The target is the phosphomevalonate dehydratase small subunit-like domain-containing protein from Pseudomonadota.

Target sequence: MKLQARSLNPGCVTAEVFLVEQAFSFIGDFDPQTGALLIPHHPRYGESLAGKALVCPGGKGGTMAPFLIYEAFQQGNAPAAIICNRADPILFESAMAIDIPIFDSFDGDVLALFTQGQLVEINGEDIAIEAC

Starting minibinder sequence: DLLLEWARRFYPVPSADPEELERKLREKLELLRELAEEHGGIIVTVPVGDGPIPVLIRLEDTDDPEEAARRIVRRARERFGDGRINRNRRAANQ

Predicted complex (target, then binder):
């Protein structure tokens, strides 16, 4: 099922959704050395974002975040895509720093549109999910 | 345009056509500026040896955006090194 969204950076990737049900920052919420989520009490605390399609409602800043995500990319620990409701400049710059797709402005809340572990297909500026 | 030169080194945009590459990089930089403005921020360009580095500064966080940006670049260079900010991306292509 093709979704309606704004493509802020295109790419070609198939990845599993990793849901982070709150505002996210690569500085503080993420370990570049392992790819692990570091949000205390989150159901997926300690699980790796490496190669995943990160789905979150939005970013929460951290001007050094793009440098941290670039470090993670060098180690193979970066996500493969970013999906959010409305991108902040830090999330956008982070995606640009490692050349991964980023989408926002979906018809609906990304937390309702995407399910943990679901495959997402990104092809250029298009994003689609498989119906279960 | 110094910001465009930095973007060519840091933000990879696949294209075989130099004119198309420049146009796409300008589009990305314009979008970055637009997103920064939407969030009450500006892009501050910090000169370093290999060229300027754009830094996103939220105006509510500081009374001196230029100093704040210089501090961030200094911390990034200390942690990641000049060459790691640009060269690490290039090295992945070697």
């Amino acid at each position: 099922m093709k979704l309606q969204a704004r493509s802020l950076n295109p790419g070609c990737v198939t990845a599993e959704v990793f849901l982070v049900e709150q505002a996210f920052s690569f500085i503080g919420d993420f370990d570049p050395q392992t790819g692990a989520l570091l949000i205390p009490h989150h159901p997926r605390y300690g699980e790796s974002l490496a190669g995943k399609a990160l789905v979150c409602p939005g970013g929460k800043g951290g001007t050094m975040a793009p440098f941290l995500i670039y470090e993670a990319f060098q180690q193979g620990n970066a996500p493969a895509a970013i999906i959010c409701n409305r991108a902040d400049p830090i999330l956008f710059e982070s995606a640009m720093a490692i050349d991964i797709p980023i989408f926002d402005s979906f018809d609906g809340d990304v937390l309702a549109l995407f399910t943990q572990g679901q495959l997402v297909e990104i092809n250029g500026e298009d994003i689609a999910i498989e119906a279960c | 345009d110094l910001l465009l030169e930095w973007a060519r080194r840091f933000y990879p945009v696949p294209s075989a056509d130099p004119e198309e590459l420049e146009r796409k990089l300008r589009e990305k930089l314009e979008l970055l500026r637009e997103l920064a403005e939407e969030h009450g921020g500006i892009i501050v360009t910090v000169p370093v040896g290999d060229g300027p580095i754009p830094v996103l500064i939220r105006l509510e966080d500081t009374d001196d955006p230029e100093e704040a940006a210089r501090r961030i670049v200094r911390r990034a260079r200390e942690r990641f090194g000049d060459g790691r900010i640009n060269r690490n991306r290039r090295a992945a292509n070697q």

All complexes described here are computed models, and the binding outcomes are predicted from them, not measured.

Trial 1 makes two edits to the starting binder, Leu56Ala and Asn88Tyr. Leu56, on the second strand, lies against target Pro89, Ile90 and Glu93, while Asn88, in a loop, touches target Tyr70. Predicted binding is improved, and this variant becomes the baseline on which further edits are made. Ala56 reaches only target Pro89, but Tyr88 spreads over target Phe67, Tyr70 and Ala97, and binder Arg84 gains a salt bridge to target Glu71. The ring may cover more nonpolar surface, or the alanine may relieve crowding; the trial cannot separate their effects.

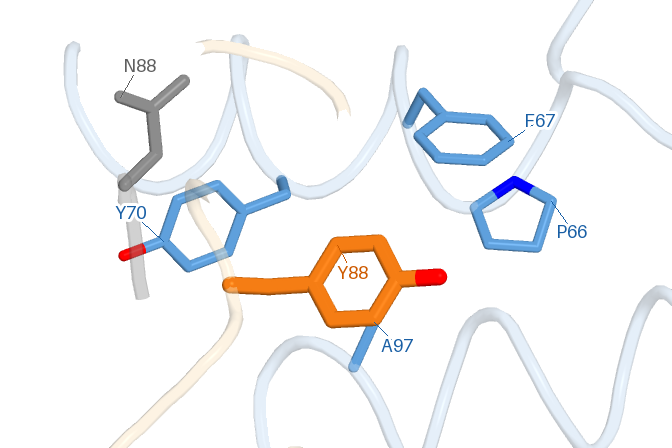
Asn88Tyr, with the old binder laid onto the new pose, shows the old side chain in gray, the new one in orange, and target Pro66, Phe67, Tyr70 and Ala97 in blue. Here and below, any dashes link polar atoms that lie close in one sampled model; a bond that most other predictions lack is treated as absent in the text.

Trial 2 is Lys28Phe, in the binder's second helix. The lysine hydrogen-bonds to target Asn9 and the backbone of Leu8, and rests against target Met96. Computed binding goes down. Phe28 touches target Phe92 and Met96 without the hydrogen bonds, and binder Tyr11, Pro12 and Tyr88 lose contact with target Met96, Asp99 and Ala97, respectively. A rigid nonpolar ring probably suits this polar edge of the site less well than a long, charged side chain.

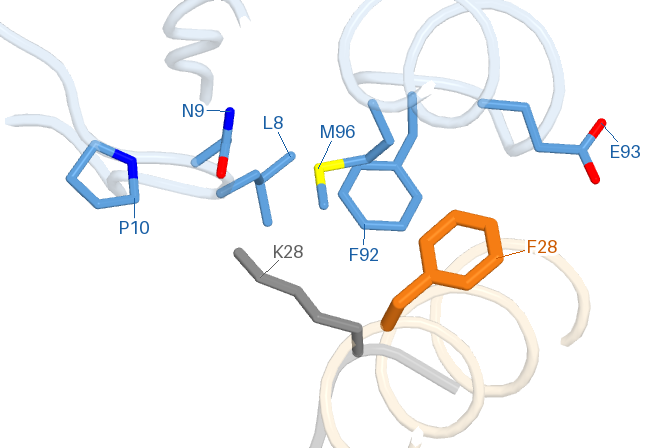
Lys28Phe is shown with target Leu8, Asn9, Pro10, Phe92, Glu93 and Met96.

In trial 3, Tyr88Phe removes the hydroxyl from the binder loop residue that lies on target Phe67, Tyr70 and Ala97. Predicted binding is essentially unchanged, so the baseline keeps tyrosine. Phenylalanine has the same partners and adds target Pro66, which suggests that the hydroxyl contributes little in this baseline.

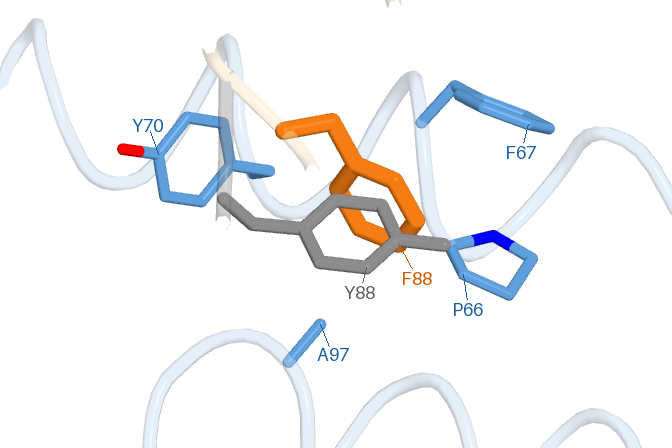
Tyr88Phe appears beside target Pro66, Phe67, Tyr70 and Ala97.

Trial 4 makes the edit Ala36Phe in the binder's second helix, where the alanine only grazes target Pro89. Predicted binding is much weaker. The variant has no reliable modeled placement on the target, so its contacts cannot be read. There may be too little room for a ring here, either against the target or within the binder's own fold.

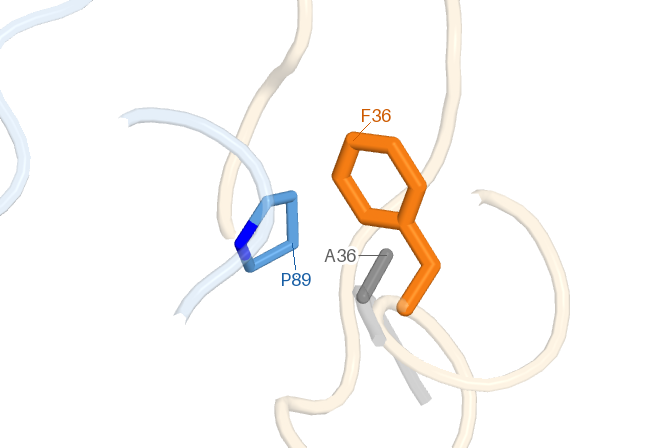
Ala36Phe is drawn next to target Pro89.

Trial 5, Arg87Glu, reverses the charge of a binder loop residue that leans on target Tyr70. Computed binding stays about level, and the edit is not kept. Glu87 makes no persistent contact with the target, so neither the arginine's packing nor its positive charge seems to matter much here.

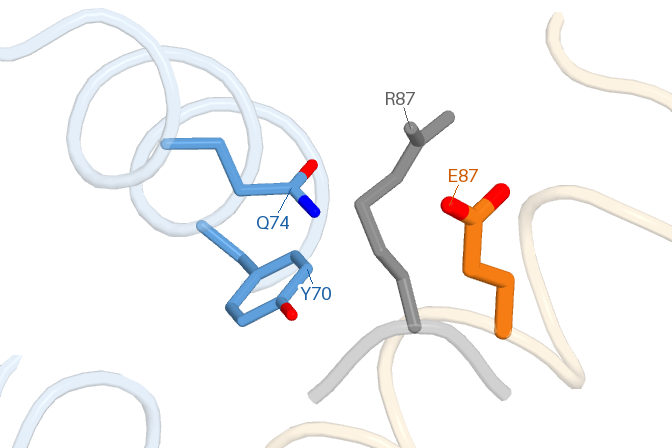
Arg87Glu is shown with target Tyr70 and Gln74.

Trial 6 is Phe10Asn, in the binder's first helix, where the ring has only marginal contact with target Met96. Predicted binding is stronger, and Asn10 joins Ala56 and Tyr88 in the baseline. The asparagine has no lasting contact with the target, but its neighbor, binder Tyr11, now packs against target Glu93 and hydrogen-bonds to it. The benefit therefore looks indirect: removing a bulky ring may let the adjoining loop settle with the tyrosine hydroxyl near the target's carboxylate.

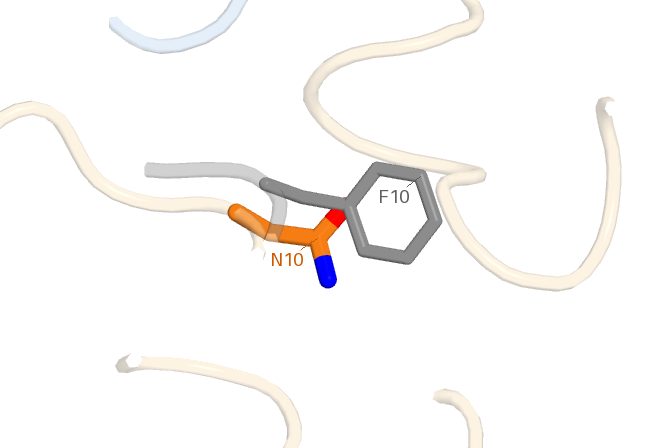
Phe10Asn is shown with no target residue near enough to be drawn.

Trial 7 returns to binder position 28 with Lys28Thr. The lysine still hydrogen-bonds to target Asn9 and the Leu8 backbone and touches target Met96. The edit reduces predicted binding. Thr28 contacts target Phe92 and Met96, while binder Pro12 parts from target Met96 and binder Leu32 from target Glu93. Threonine is polar but uncharged and probably too short to reach the target loop, and its branched side chain is generally less favorable in a helix.

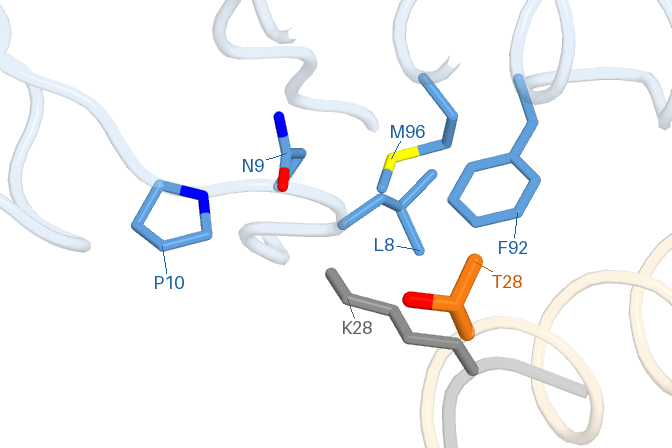
Lys28Thr appears among target Leu8, Asn9, Pro10, Phe92 and Met96.

Trial 8 introduces Arg84Phe in a binder loop. In the current baseline the arginine only brushes target Phe67 and Gln74, and its earlier salt bridge is not seen. Predicted binding is about the same, and arginine stays. Phe84 does settle against target Phe67, but this aromatic contact apparently offers no net advantage over a loosely engaged arginine.

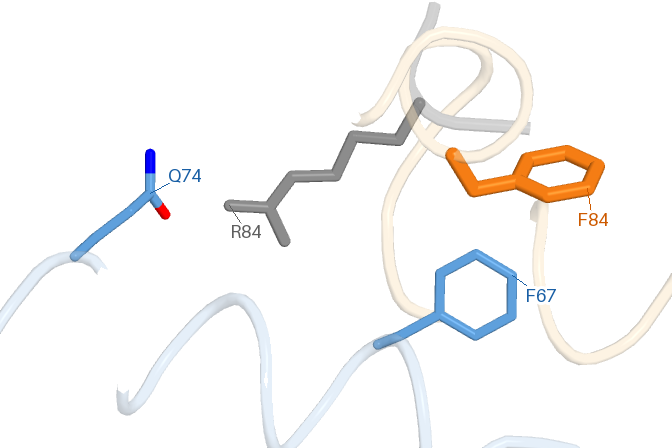
Arg84Phe is drawn with target Phe67 and Gln74.

Trial 9, Lys28Leu, puts a helix-friendly nonpolar residue in place of the binder lysine that reaches target Leu8, Asn9 and Met96. Computed binding goes down sharply, and the model gives no dependable arrangement of the complex. Taken with phenylalanine and threonine, this suggests that neither nonpolar packing nor helix preference can make up for a long side chain with a charged tip. The contacts do not explain why leucine costs so much.

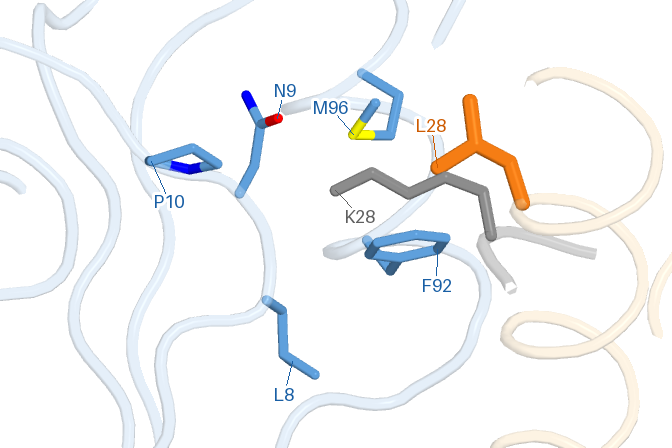
Lys28Leu is shown with target Leu8, Asn9, Pro10, Phe92 and Met96.

Trial 10 is Tyr11Arg, in the loop after the binder's first helix. The tyrosine hydrogen-bonds to target Glu93 and lies against both that residue and target Met96. Predicted binding is weaker. The binder shifts on the target, Arg11 finds no stable partner, and binder Pro12 loses target Met96 and Asp99. Although arginine could in principle pair with the nearby acids, the flat ring and its hydroxyl seem better able to hold this loop in place.

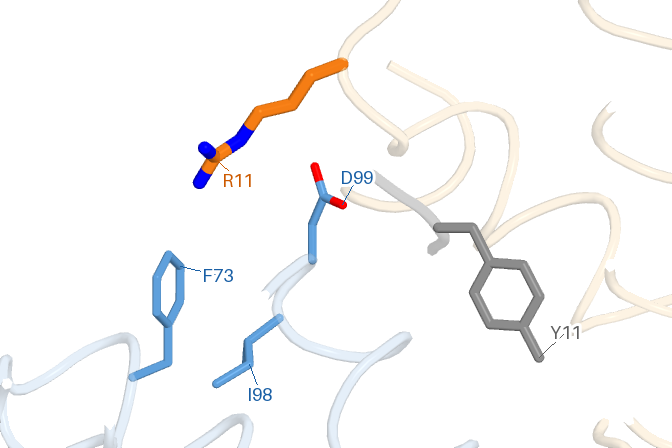
Tyr11Arg, with the old binder superimposed on the new pose, is shown with target Phe73, Ile98 and Asp99.

Trial 11 combines Tyr11Arg with a second binder loop edit, Ile85Tyr. In the baseline, Tyr11 engages target Glu93 and Met96, and Ile85 touches target Phe67. Together the edits reduce predicted binding. Neither new side chain keeps a consistent target contact, and binder Pro12 again comes away from target Met96 and Asp99. Ile85Tyr does not rescue Tyr11Arg, but its own effect is uncertain because the arginine is already unfavorable alone.

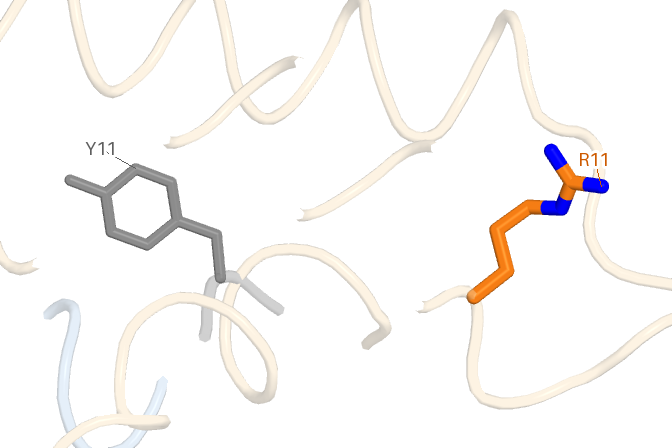
Tyr11Arg is shown with the old binder laid onto the new pose and no target residue close enough to draw.

Trial 12 is Tyr88Arg. In this baseline, the binder's loop tyrosine no longer holds a steady contact with the target. Computed binding hardly moves, and tyrosine is retained. Arg88 touches target Ala97 to no evident benefit. Since phenylalanine is also tolerated, position 88 appears permissive in the baselines tested so far.

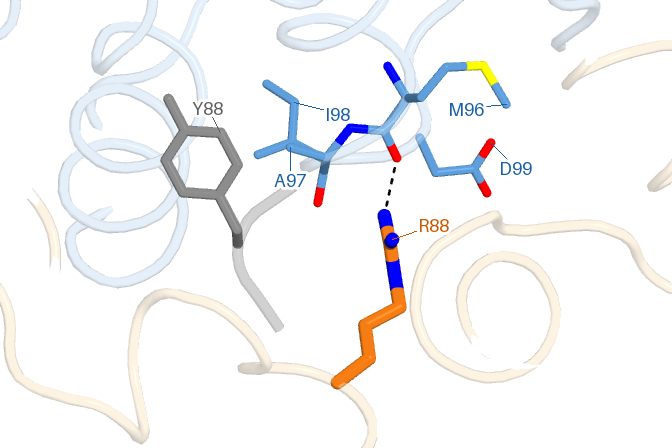
Tyr88Arg, with the old binder overlaid on the new pose, appears with target Met96, Ala97, Ile98 and Asp99.

Trial 13 makes the edit Ala76Ile in the binder's third helix, where the alanine sits against target Met64 and Phe67. Predicted binding is greatly improved, and Ile76 enters the baseline. Isoleucine has the same partners, and its larger nonpolar side chain probably fills the space between them more completely. Contacts also change farther away: binder Leu35 gains target Leu8 and binder Arg84 gains target Phe67, while binder His39 loses target Pro89. Binder Glu38 comes close to the like-charged target Asp104, a possible cost. Some of the gain may thus come from a reseating of the wider interface.

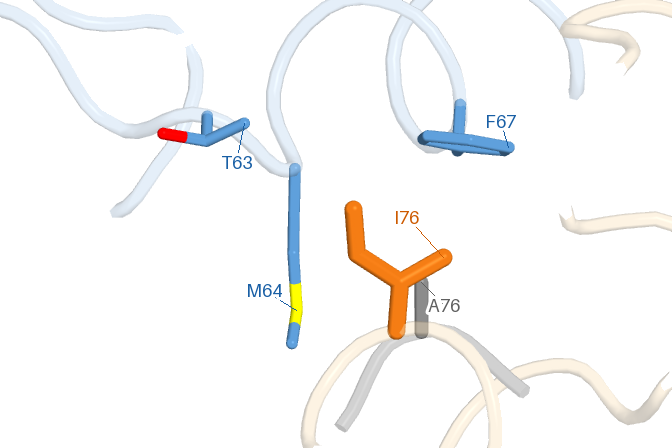
Ala76Ile is drawn with target Thr63, Met64 and Phe67.

Trial 14 is His39Tyr, in the binder's second helix. The histidine lies along the target loop formed by Arg86, Ala87 and Asp88. Computed binding goes down by a large margin. Tyr39 touches target Asp88 and Pro89 instead, and binder Arg84 loses its contact with target Phe67. The longer ring may not fit where the compact, polar histidine does, and accommodating it may disturb other parts of the interface.

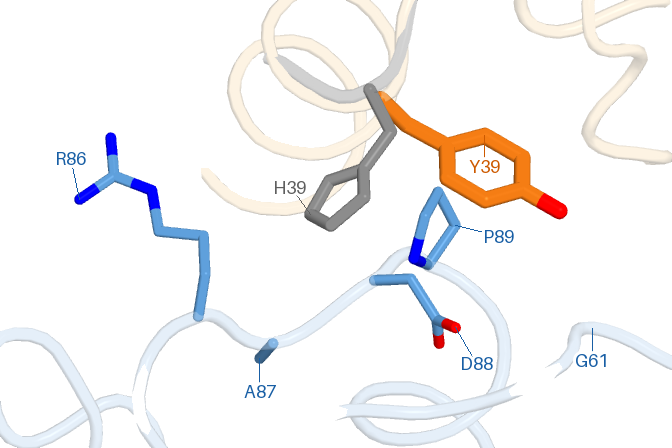
His39Tyr is shown with target Gly61, Arg86, Ala87, Asp88 and Pro89.

In trial 15, Leu35Trp enlarges a residue of the same binder helix that nestles among target Leu8, Pro89 and Phe92. Predicted binding is greatly reduced, and the variant cannot be placed on the target with confidence. The patch is nonpolar, but leucine probably fills it already, leaving too little room for an indole ring.

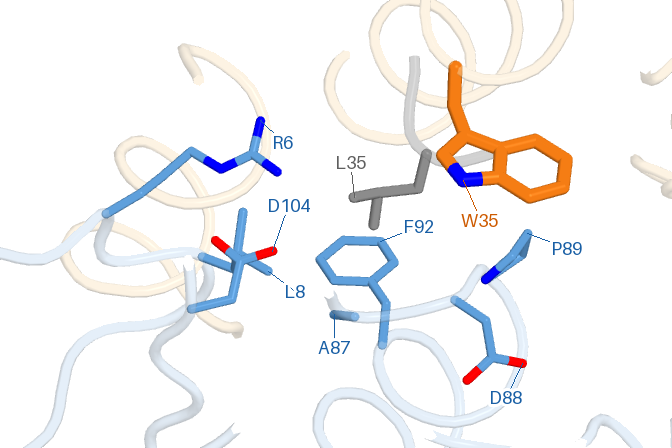
Leu35Trp, with the variant laid onto the earlier design's pose, is shown with target residues including Leu8, Pro89 and Phe92.

Trial 16 pairs Lys28Arg with Arg90Pro. Binder Lys28 hydrogen-bonds to target Asn9 and the Leu8 backbone and touches target Met96; binder Arg90, in a loop, rests on target Tyr70 and forms a salt bridge with target Glu71. Predicted binding is roughly unchanged, and neither edit is carried forward. Arg28 only skims target Asn9, Pro10, Phe92 and Met96, while Pro90 keeps the Tyr70 contact without the salt bridge. Length and positive charge at binder position 28 may therefore matter more than lysine's exact hydrogen bonds, although one edit could be offsetting the other.

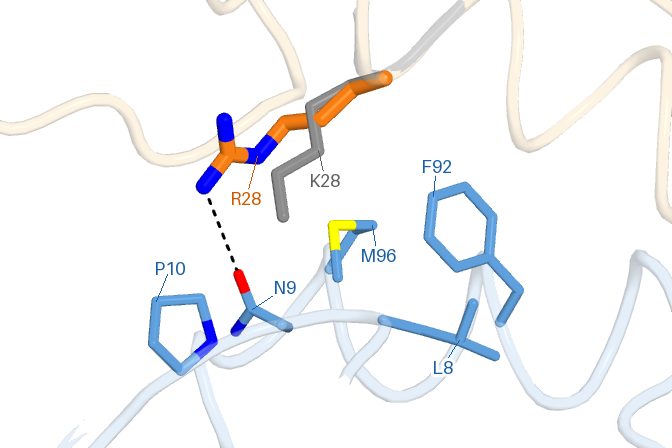
Lys28Arg appears with target Leu8, Asn9, Pro10, Phe92 and Met96.

Trial 17 is Arg84Val. In the present baseline, this binder loop arginine lies against target Phe67 and forms a salt bridge with target Glu71. Predicted binding is far weaker. Valine keeps the Phe67 contact but cannot pair with the glutamate. Binder Tyr88 loses its packing and hydrogen bond with target Glu93 and picks up target Tyr70, which binder Arg89 no longer touches. The salt bridge may help organize this whole loop. That would fit the neutral result of Arg84Phe, made when the arginine was only loosely engaged, though phenylalanine and valine may also simply differ in fit.

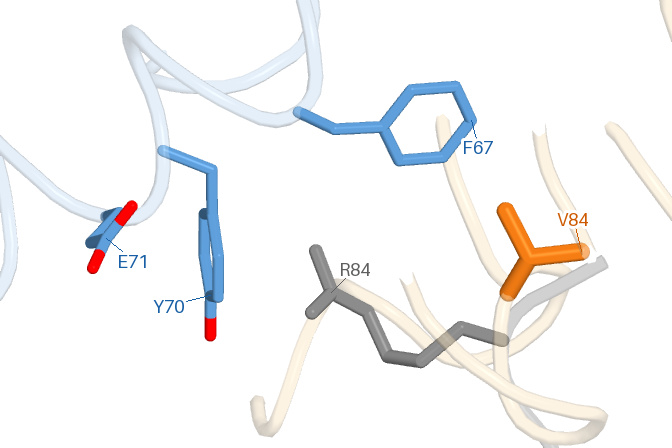
Arg84Val is drawn beside target Phe67, Tyr70 and Glu71.

Trial 18, Leu32Asn, replaces a leucine of the binder's second helix that contacts target Pro89, Phe92 and Glu93. Computed binding goes down steeply, with no trustworthy pose from which to read new contacts. Asparagine likely puts a polar amide against a largely nonpolar surface, and it also supports a helix less well than leucine.

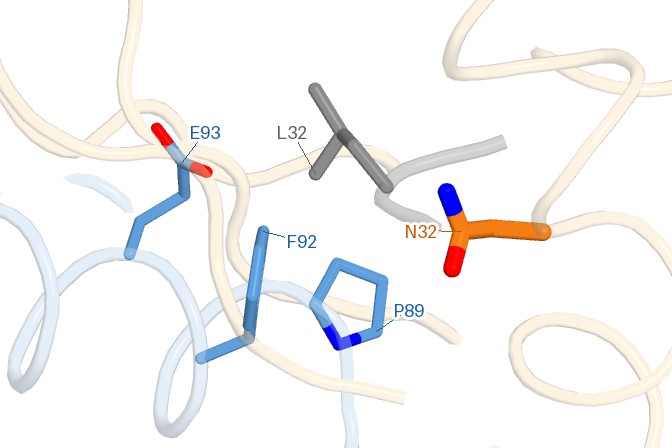
Leu32Asn, with the variant placed on the earlier design's pose, is shown with target Pro89, Phe92 and Glu93.

The best design of the series is the baseline set in trial 13, which carries Phe10Asn, Leu56Ala, Ala76Ile and Asn88Tyr. Its predicted binding is much stronger than that of the start, and its interface is modeled with confidence.

Final sequence: DLLLEWARRNYPVPSADPEELERKLREKLELLRELAEEHGGIIVTVPVGDGPIPVAIRLEDTDDPEEAARRIVRRIRERFGDGRINRYRRAANQ

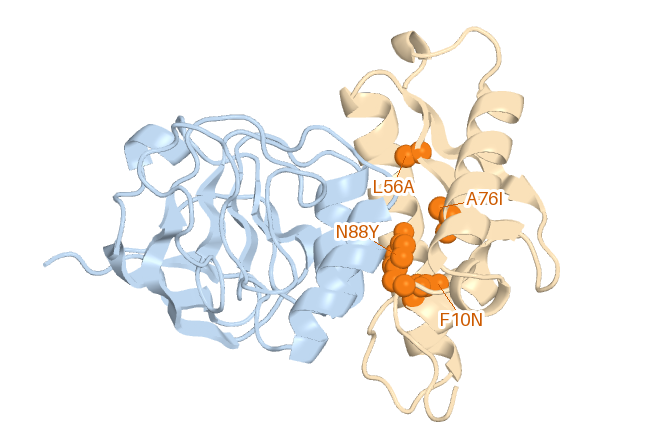
The whole final complex is shown with the target in pale blue, the binder in pale orange, and the side chains that differ from the start as orange spheres.

Against this target, the predictions favor closely fitted nonpolar side chains on two patches. On the first, binder Leu31, Leu32 and Leu35 cover target Leu8, Pro89 and Phe92. On the second, binder Ile76 and Phe80 cover target Met64 and Phe67, and isoleucine at position 76 gives much stronger predicted binding than alanine. The roles of binder Leu31 and Phe80 rest on modeled contacts alone, since neither is edited.

Around those patches, the predictions favor a long, positively charged residue at binder position 28 near target Leu8 and Asn9, and histidine at position 39 along target Arg86 to Asp88. They also favor binder Tyr11 reaching target Glu93, with asparagine preferred to phenylalanine at position 10, and binder Arg84 where it can pair with target Glu71. Binder Ala56 and Tyr88 are supported only as a pair. Binder positions 87, 88 and 90 look more forgiving, although 87 and 88 are varied only in earlier baselines and 90 only alongside another edit.

The binder changes that the predictions disfavor are large rings at positions 35 and 36, tyrosine at 39, a small polar residue at 32, uncharged replacements at 28, arginine at 11, and valine in place of a salt-bridged Arg84.